# Mutating a nanobody against a cytidyltransferase-like protein

The target is a cytidyltransferase-like domain-containing protein from Candidatus Nealsonbacteria.

Target sequence: MASIKYLADNRHKMKRLVLAGGIFDVIHIGHINYFKKAKSLGDTLAVHITEGKSFFNAKKRAAAISAIKFVDFVFIAPGDFCDKNILKKLKPDILMLNDGPDKFDCKGTVVFRKYF

Starting nanobody, numbered sequentially along the chain: QVQLQESGGGLVAAGGSLRLSCAASGNTSSIAVMGWYRQAPGKERELVASIFSSGSTRYADSVKGRFTISRDNAKNTVYLAMASLKPEDTAVYYCAALDGFWRGGILYMSPGSEYWGQGTQVTVSS

Modelled complex:
């Protein structure tokens, strides 16, 4: 796990940064495929563990995601995935939307998403 | 509704060159990334090269320095120039396109909105 401050301070080392996010309460193959695809688009994959109703607390969810080989960094932060303050601090090149059942509404991004 | 058509595959001797083409047609306005994947018999499909609508490129380590991806935006066509071909490059090569959009310098991508071609065989003989 890493802090947002650590990620921001080291942003210059990350080249093409992909940001993914979600609750990730119980890991399944859909999560692995999501991370694999996200990593394929950049040099560094950081995963935002969002707050929300879950069986496991955020620290346990983050620890599990940190063990996945495609994931370079994991951080816990309040707010929705694609929160403006996080995006301003991390300045990712790519934001990989989560199209799963627990998808998040990123204002202005719904226009191009295809759920079907 | 995006259709992808590959061409340019074939049989070539080791050390030789080929140029693959992938033409995109249909509702192409939201395509943010196009690229090439390959699948050898008994192996998983793997990324070979991709090119973003910004012009930025990515390559698998196994092809760096030998393959070049390029794009003709006016034709919605992506090319893969393959040089110094090895028998290990033998595979079916697939073109792929991913939907996305740019906002505030960030590319927003959806993993469920991807399109694939039918594939073109590349065979490199020793």
């Amino acid at each position: 796990m890493a802090s947002i401050k650590y990620l921001a301070d080291n942003r210059h080392k990350m080249k093409r940064l992909v940001l993914a996010g979600g609750i990730f309460d119980v890991i399944h193959i859909g999560h692995i495929n999501y991370f694999k695809k996200a990593k394929s688009l950049g040099d560094t994959l950081a995963v935002h563990i969002t707050e929300g109703k879950s069986f496991f607390n955020a620290k346990k969810r983050a620890a599990a995601i940190s063990a996945i080989k495609f994931v370079d960094f994991v951080f816990i932060a309040p707010g929705d995935f694609c929160d403006k303050n996080i995006l301003k601090k991390l300045k990712p090149d790519i934001l990989m939307l989560n199209d799963g059942p627990d998808k998040f509404d990123c204002k202005g991004t719904v226009v191009f998403r295809k759920y079907f | 509704q995006v259709q992808l058509q590959e061409s340019g595959g074939g049989l070539v001797a080791a050390g030789g060159s080929l140029r693959l083409s992938c033409a995109a047609s249909g509702n192409t306005s939201s395509i943010a990334v196009m690229g090439w994947y390959r699948q050898a018999p008994g192996k998983e499909r793997e990324l070979v090269a991709s090119i973003f609508s910004s012009g930025s490129t990515r390559y698998a380590d196994s092809v760096k320095g030998r393959f070049t991806i390029s794009r003709d935006n006016a034709k919605n066509t992506v090319y893969l120039a393959m040089a110094s071909l090895k028998p290990e490059d033998t595979a079916v090569y697939y073109c792929a396109a991913l939907d996305g959009f740019w906002r505030g310098g960030i590319l927003y991508m959806s993993p469920g909105s991807e399109y694939w071609g039918q594939g073109t065989q590349v065979t490199v003989s020793s």

All structures and binding outcomes here are computed predictions, and none has been measured in an experiment.

1. The S110D variant is predicted to bind about as well as the starting design. S110, in the nanobody's CDR3 loop, hydrogen bonds to target D99. Aspartate instead puts a negative charge beside that acid, and binder P111 loses its packing there. This looks unfavorable, so the contacts don't explain the even result. The starting design remains the current lead.

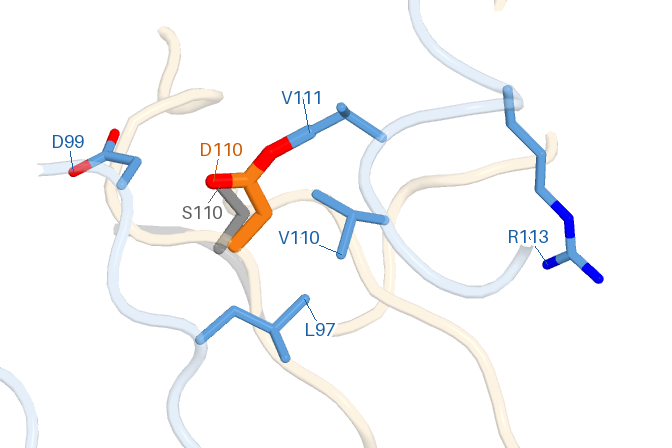
S110D near target L97 and D99, with the old side chain in gray, the new one in orange and target residues in blue. In every panel, a dashed line is a polar contact in that particular model; the text goes by what most predictions agree on, which may be fewer bonds.

2. For I106R, the predicted binding outlook is strongly negative. In CDR3, I106 rests against a hydrophobic patch formed by target L87, P92 and I94. With arginine, no reliable bound structure emerges. A long, charged side chain is probably a poor match for that greasy surface, and isoleucine stays.

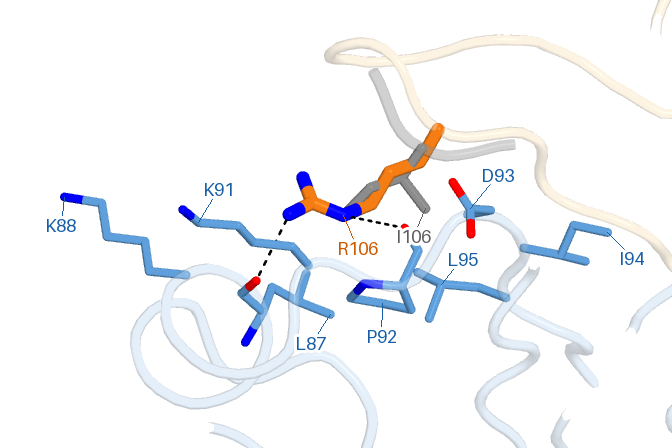
I106R with target L87, P92, I94 and their neighbors.

3. Together, R103W and M109Q are predicted to weaken binding sharply. Both sit in CDR3. R103 hydrogen bonds to the backbone of target K107, while M109 lies against target L41, I94 and M96 and pairs its backbone with L95 and L97. The variant cannot be placed with confidence. A polar glutamine among hydrophobic residues is a plausible cause, but the tryptophan could also be responsible. Neither is kept.

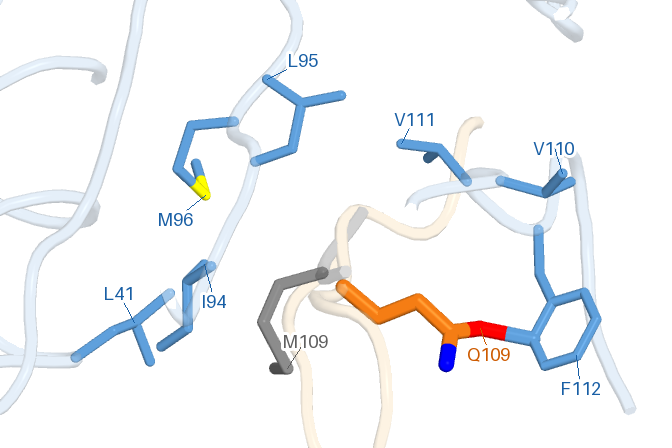
M109Q with target L41, I94, L95 and M96.

4. The variant with F101Y and P111F, both in CDR3, is expected to bind better. The nanobody shifts, and residue 101 trades target T109 and F112 for F104. P111 touched target Y34, M96 and D99, whereas F111 spreads over N33, Y34, K37 and M96 and forms a backbone hydrogen bond with L97. Unlike proline, phenylalanine offers a broad ring and a backbone NH, which may help, though the credit cannot be split between the mutations. Binder Y37 and L98 now reach target K37, while binder R58 and R103 lose their bonds to the backbone of target S40 and K107, respectively. This becomes the current lead.

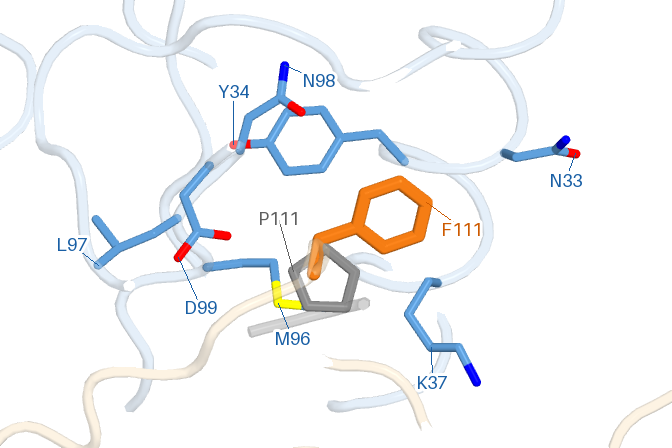
P111F with target N33, Y34, K37, M96 and L97.

5. With I106V and S113P, the predicted outlook is much poorer, and the current lead stands. The variant has no dependable binding pose. Valine is shorter than isoleucine and may cover target L87, P92 and I94 less well. S113 has no consistent contact with the target, but proline there could distort CDR3, so either mutation might be to blame.

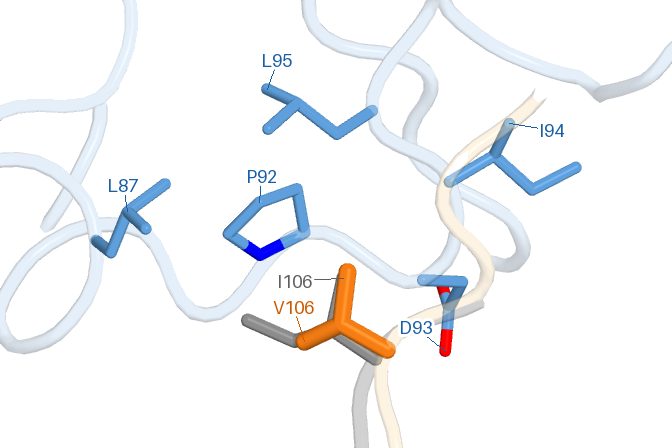
I106V with target L87, P92 and I94.

6. Y108K greatly weakens predicted binding and is dropped. Y108 lies against target L95, between CDR3 residues that hydrogen bond to the backbone of the same target strand. With lysine, the modelled complex becomes uncertain. A flexible, charged chain presumably cannot replace a flat ring on this nonpolar spot.

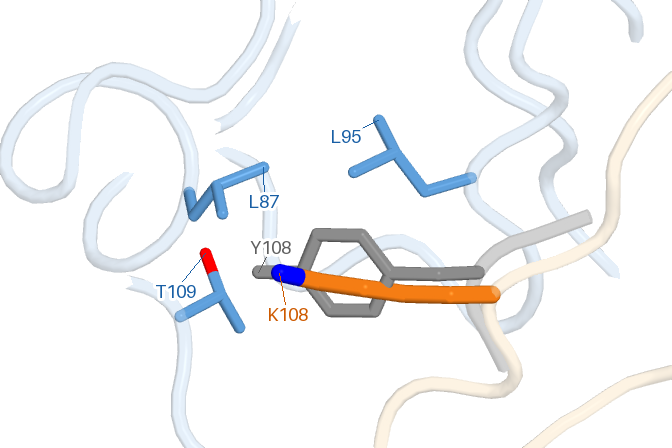
Y108K with target L87, L95 and T109.

7. The I106N variant is predicted to bind far worse than the current lead. The nanobody moves, and asparagine hydrogen bonds to the backbone of target P92 and touches L95, giving up isoleucine's packing on L87, P92 and I94. Because the two side chains are similar in size, this suggests that hydrophobic character matters here and that a new hydrogen bond cannot make up for its loss.

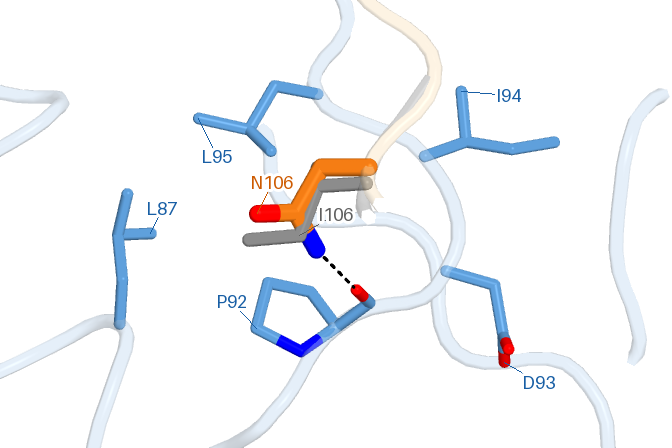
I106N with target L87, P92, I94 and L95.

8. For L98W, the computed binding outlook is negative, so leucine stays. This CDR3 residue leans on target K37 as either leucine or tryptophan, but the variant loses the hydrogen bond from binder Y37 to that lysine. The bulky ring may crowd a useful neighboring interaction while reaching no new partner.

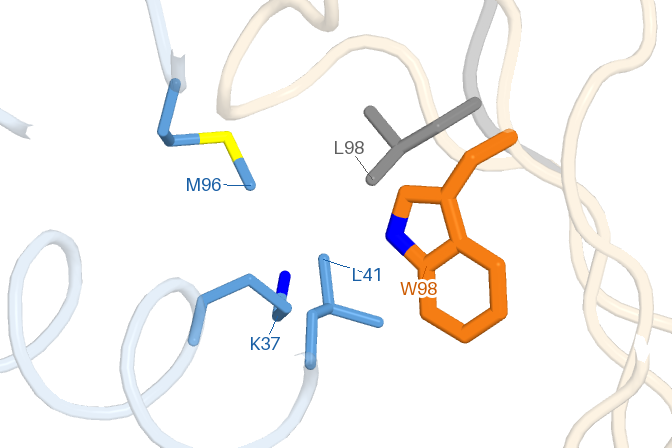
L98W with target K37, L41 and M96.

9. F52W and L98M together leave predicted binding about unchanged. In CDR2, W52 covers the same target residues as F52, namely R16, L41 and I94. M98 keeps the contact with target K37 and extends to L41 and M96. Both sites seem to accept these nonpolar replacements, although opposing effects could be canceling out. The current lead is retained.

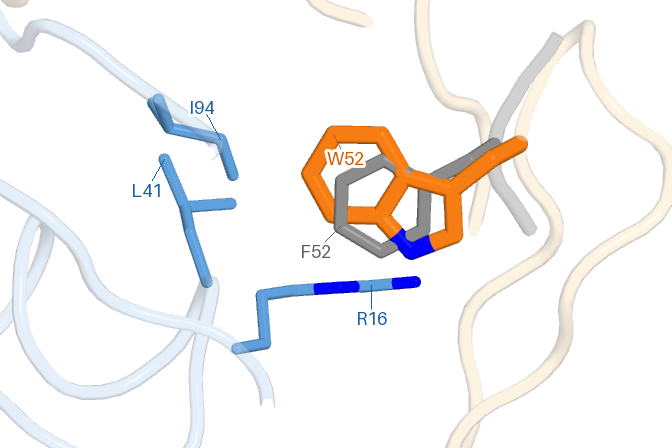
F52W with target R16, L41 and I94.

10. The G112Q variant is predicted to bind more tightly. In the current lead, this CDR3 glycine makes no lasting contact. Glutamine packs against target D99 and hydrogen bonds to it through the binder's backbone, though binder L98 loses touch with target K37. A neutral polar side chain seems suited to this target loop, and replacing glycine may also steady CDR3. The variant takes over as the current lead.

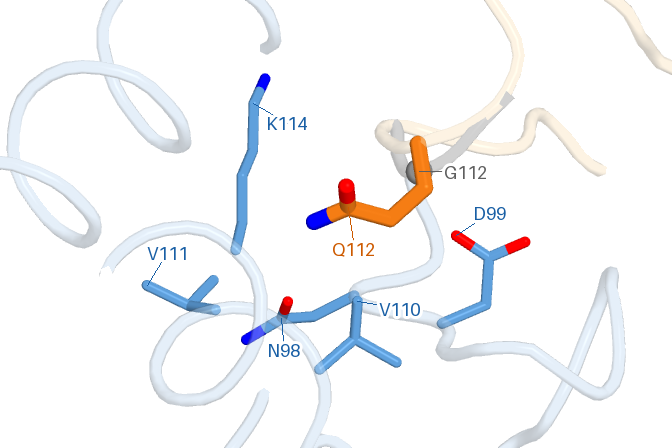
G112Q with target N98, D99 and K114.

11. With G105N and I106P, the predicted outlook is strongly negative, and neither is carried forward. G105 only grazes target P92 and D93, while I106 covers the L87, P92 and I94 patch. No trustworthy pose is found for the variant. Proline shortens the hydrophobic side chain, and both mutations restrict the backbone, so lost packing and a reshaped loop are both possible causes.

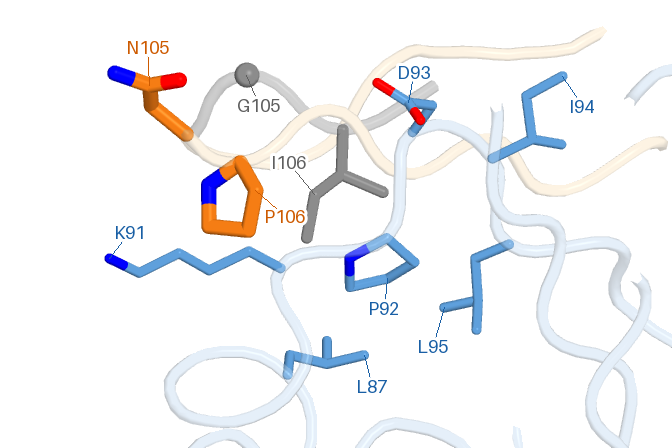
I106P and G105N, laid onto the earlier design's pose, with target L87, P92, D93 and I94.

12. Combining F52S and S56T in CDR2 is predicted to weaken binding, and the pair is set aside. Serine loses the ring's packing on target R16, L41 and I94. T56 still touches target R16 but lacks the hydrogen bond that S56 made. Since tryptophan was tolerated at 52, losing the aromatic surface is a reasonable suspect, though the change at 56 may contribute.

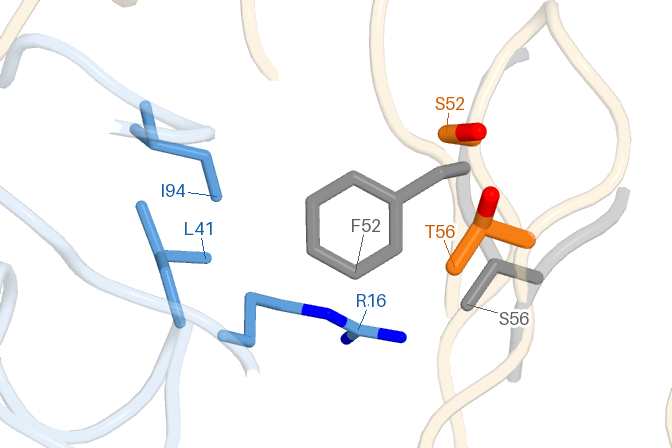
F52S and S56T with target R16, L41 and I94.

13. The L107H variant is expected to bind less well than the current lead. Histidine keeps this CDR3 position's backbone hydrogen bonds with target D93 and L95, and still packs on I94. The contacts therefore don't explain the drop, although a more polar side chain may simply suit that isoleucine less well.

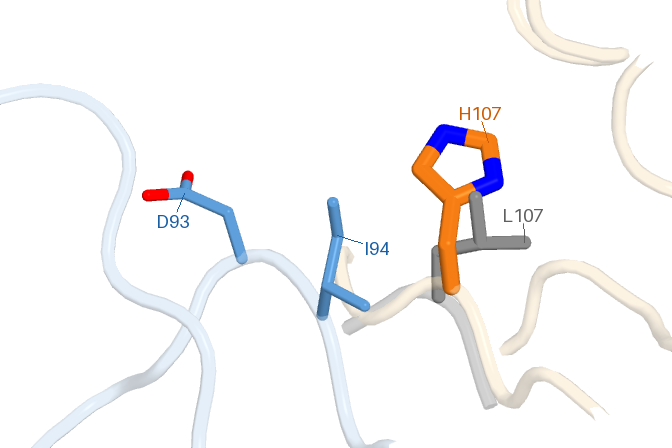
L107H with target D93 and I94.

14. For S110G, the predicted outlook is unfavorable, so serine stays. In the current lead, S110 hydrogen bonds to target D99 and packs on K103 and F104, while glycine merely brushes the surface. Binder S113 picks up a bond to target D99, but the binder's own D99 loses its salt bridge with target K103. Aspartate was tolerated in the starting design, so having a side chain to fill space or limit flexibility may matter more than serine's particular bond.

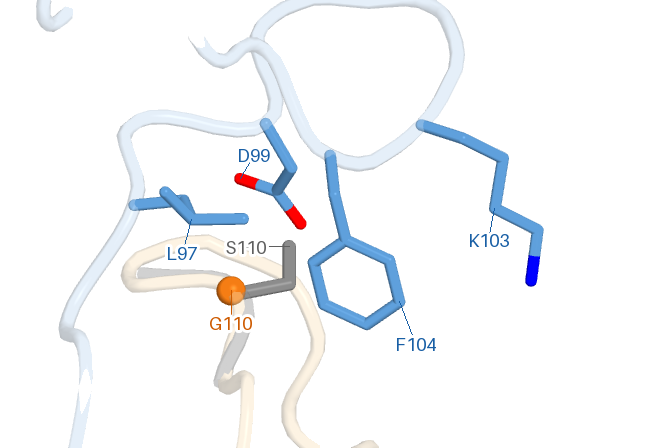
S110G with target L97, D99, K103 and F104.

15. M109L strengthens predicted binding. Leucine keeps the backbone pairing with target L95 and L97 and the packing on I94 and M96, but no longer reaches L41. In the nanobody's framework, Y37 gains packing on target K37 and a hydrogen bond to S40, and E44 gains a salt bridge with target K69. The shorter hydrophobic side chain may let the framework settle closer. This is the new current lead.

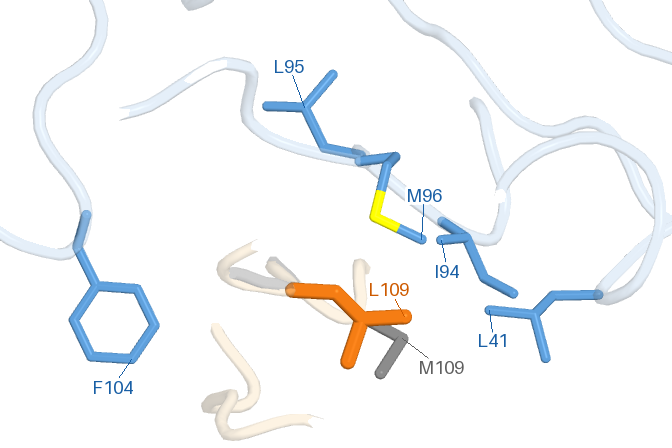
M109L with target L41, I94, L95 and M96.

16. The variant with Q112K and E114F, both in CDR3, is predicted to bind worse and is not kept. In the current lead, Q112 hydrogen bonds to target D99 and the backbone of P101 and D102, and packs on D99 and K103. Lysine retains only the D99 packing. F114 still touches target K37 but cannot form glutamate's salt bridge. Binder Y37 also loses target K37, and binder E44 loses target K69. Either mutation could account for the decline.

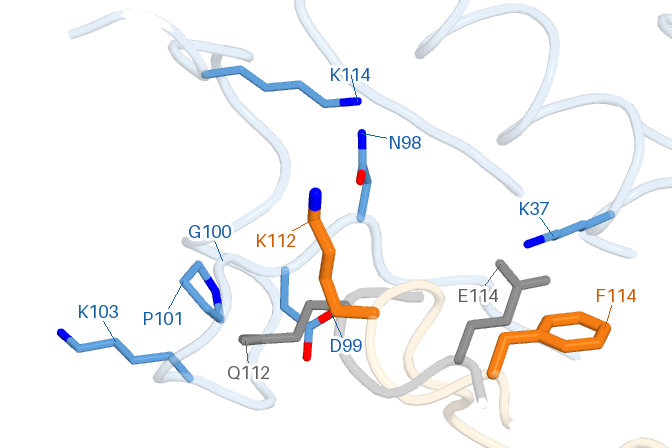
Q112K and E114F with target K37, D99, P101 and K103.

17. For G105Y, the computed outlook is negative, and glycine stays. Tyrosine, like glycine, hardly meets target D93, yet the nanobody shifts. Binder Q112 gains a hydrogen bond to target N98, but binder Y37 loses its K37 packing and S40 bond, and binder E44 loses target K69. Glycine may allow a loop shape that positions the rest of the nanobody.

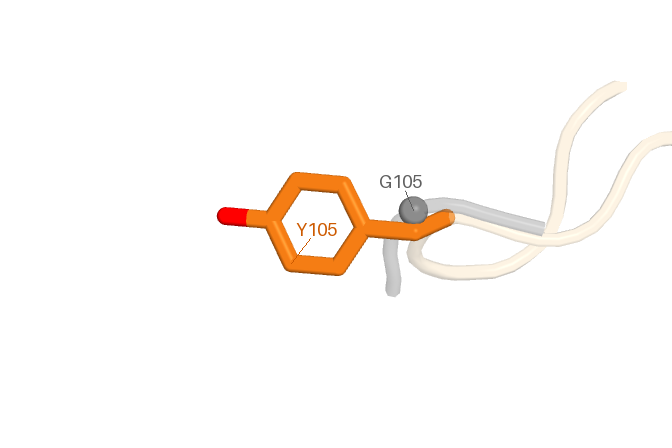
G105Y, with no target residue close enough to be drawn.

18. F111V is predicted to weaken binding and is dropped. Valine still packs on target Y34, M96 and Y115 and touches L97, but loses N33, K37 and the backbone bond with L97. Binder Q112 picks up target G100, while the framework contacts gained with M109L disappear. This site appears to need the reach of a larger side chain.

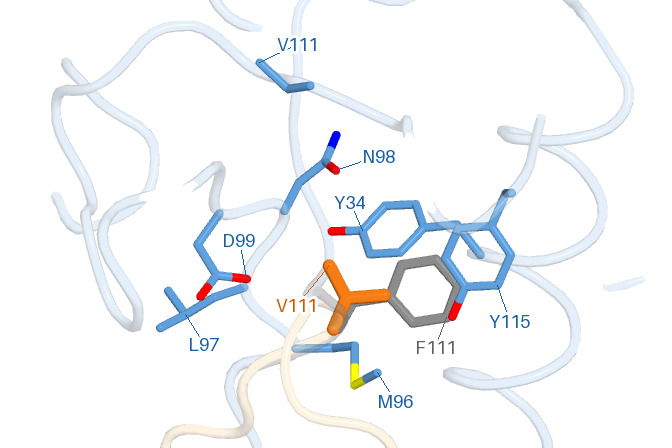
F111V with target Y34, M96, L97 and Y115.

The best design overall comes from variant 15. It carries F101Y, M109L, P111F and G112Q, has a confidently modelled interface, and is predicted to bind far better than the starting nanobody.

Final sequence: QVQLQESGGGLVAAGGSLRLSCAASGNTSSIAVMGWYRQAPGKERELVASIFSSGSTRYADSVKGRFTISRDNAKNTVYLAMASLKPEDTAVYYCAALDGYWRGGILYLSFQSEYWGQGTQVTVSS

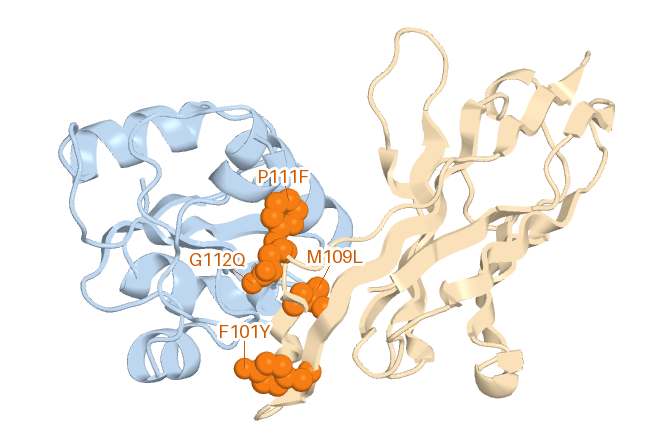
The final complex, with the target in pale blue, the binder in pale orange and side chains that differ from the start as orange spheres.

For this target, the predictions favor a CDR3 that pairs its backbone with target D93, L95 and L97 through binder residues 107, 109 and 111, and covers the nearby surface with nonpolar side chains. That means isoleucine at 106 for the target's L87, P92 and I94 patch, leucine at 107, tyrosine at 108 over target L95, and leucine at 109 against target I94 and M96. At 111, they favor a large ring spanning target N33, Y34, K37, M96 and Y115.

Around this core, the predictions favor polar S110 and Q112 facing the target's D99 loop, with binder Y101 on target F104. Binder position 52 appears to suit an aromatic ring near target R16 and I94, and 98 a medium-sized hydrophobic residue. The best design also keeps binder Y37 against target K37 and S40, along with salt bridges from binder E44 to target K36 and K69, R58 to target D43, D99 to target K103, and E114 to target K37.

The changes to avoid are polar or charged replacements at 106 through 108, extra bulk at 98 or 105, and trimming the side chains at 110 or 111. Even a mutation that keeps its own contacts can lower predicted binding, sometimes alongside losses elsewhere in the interface.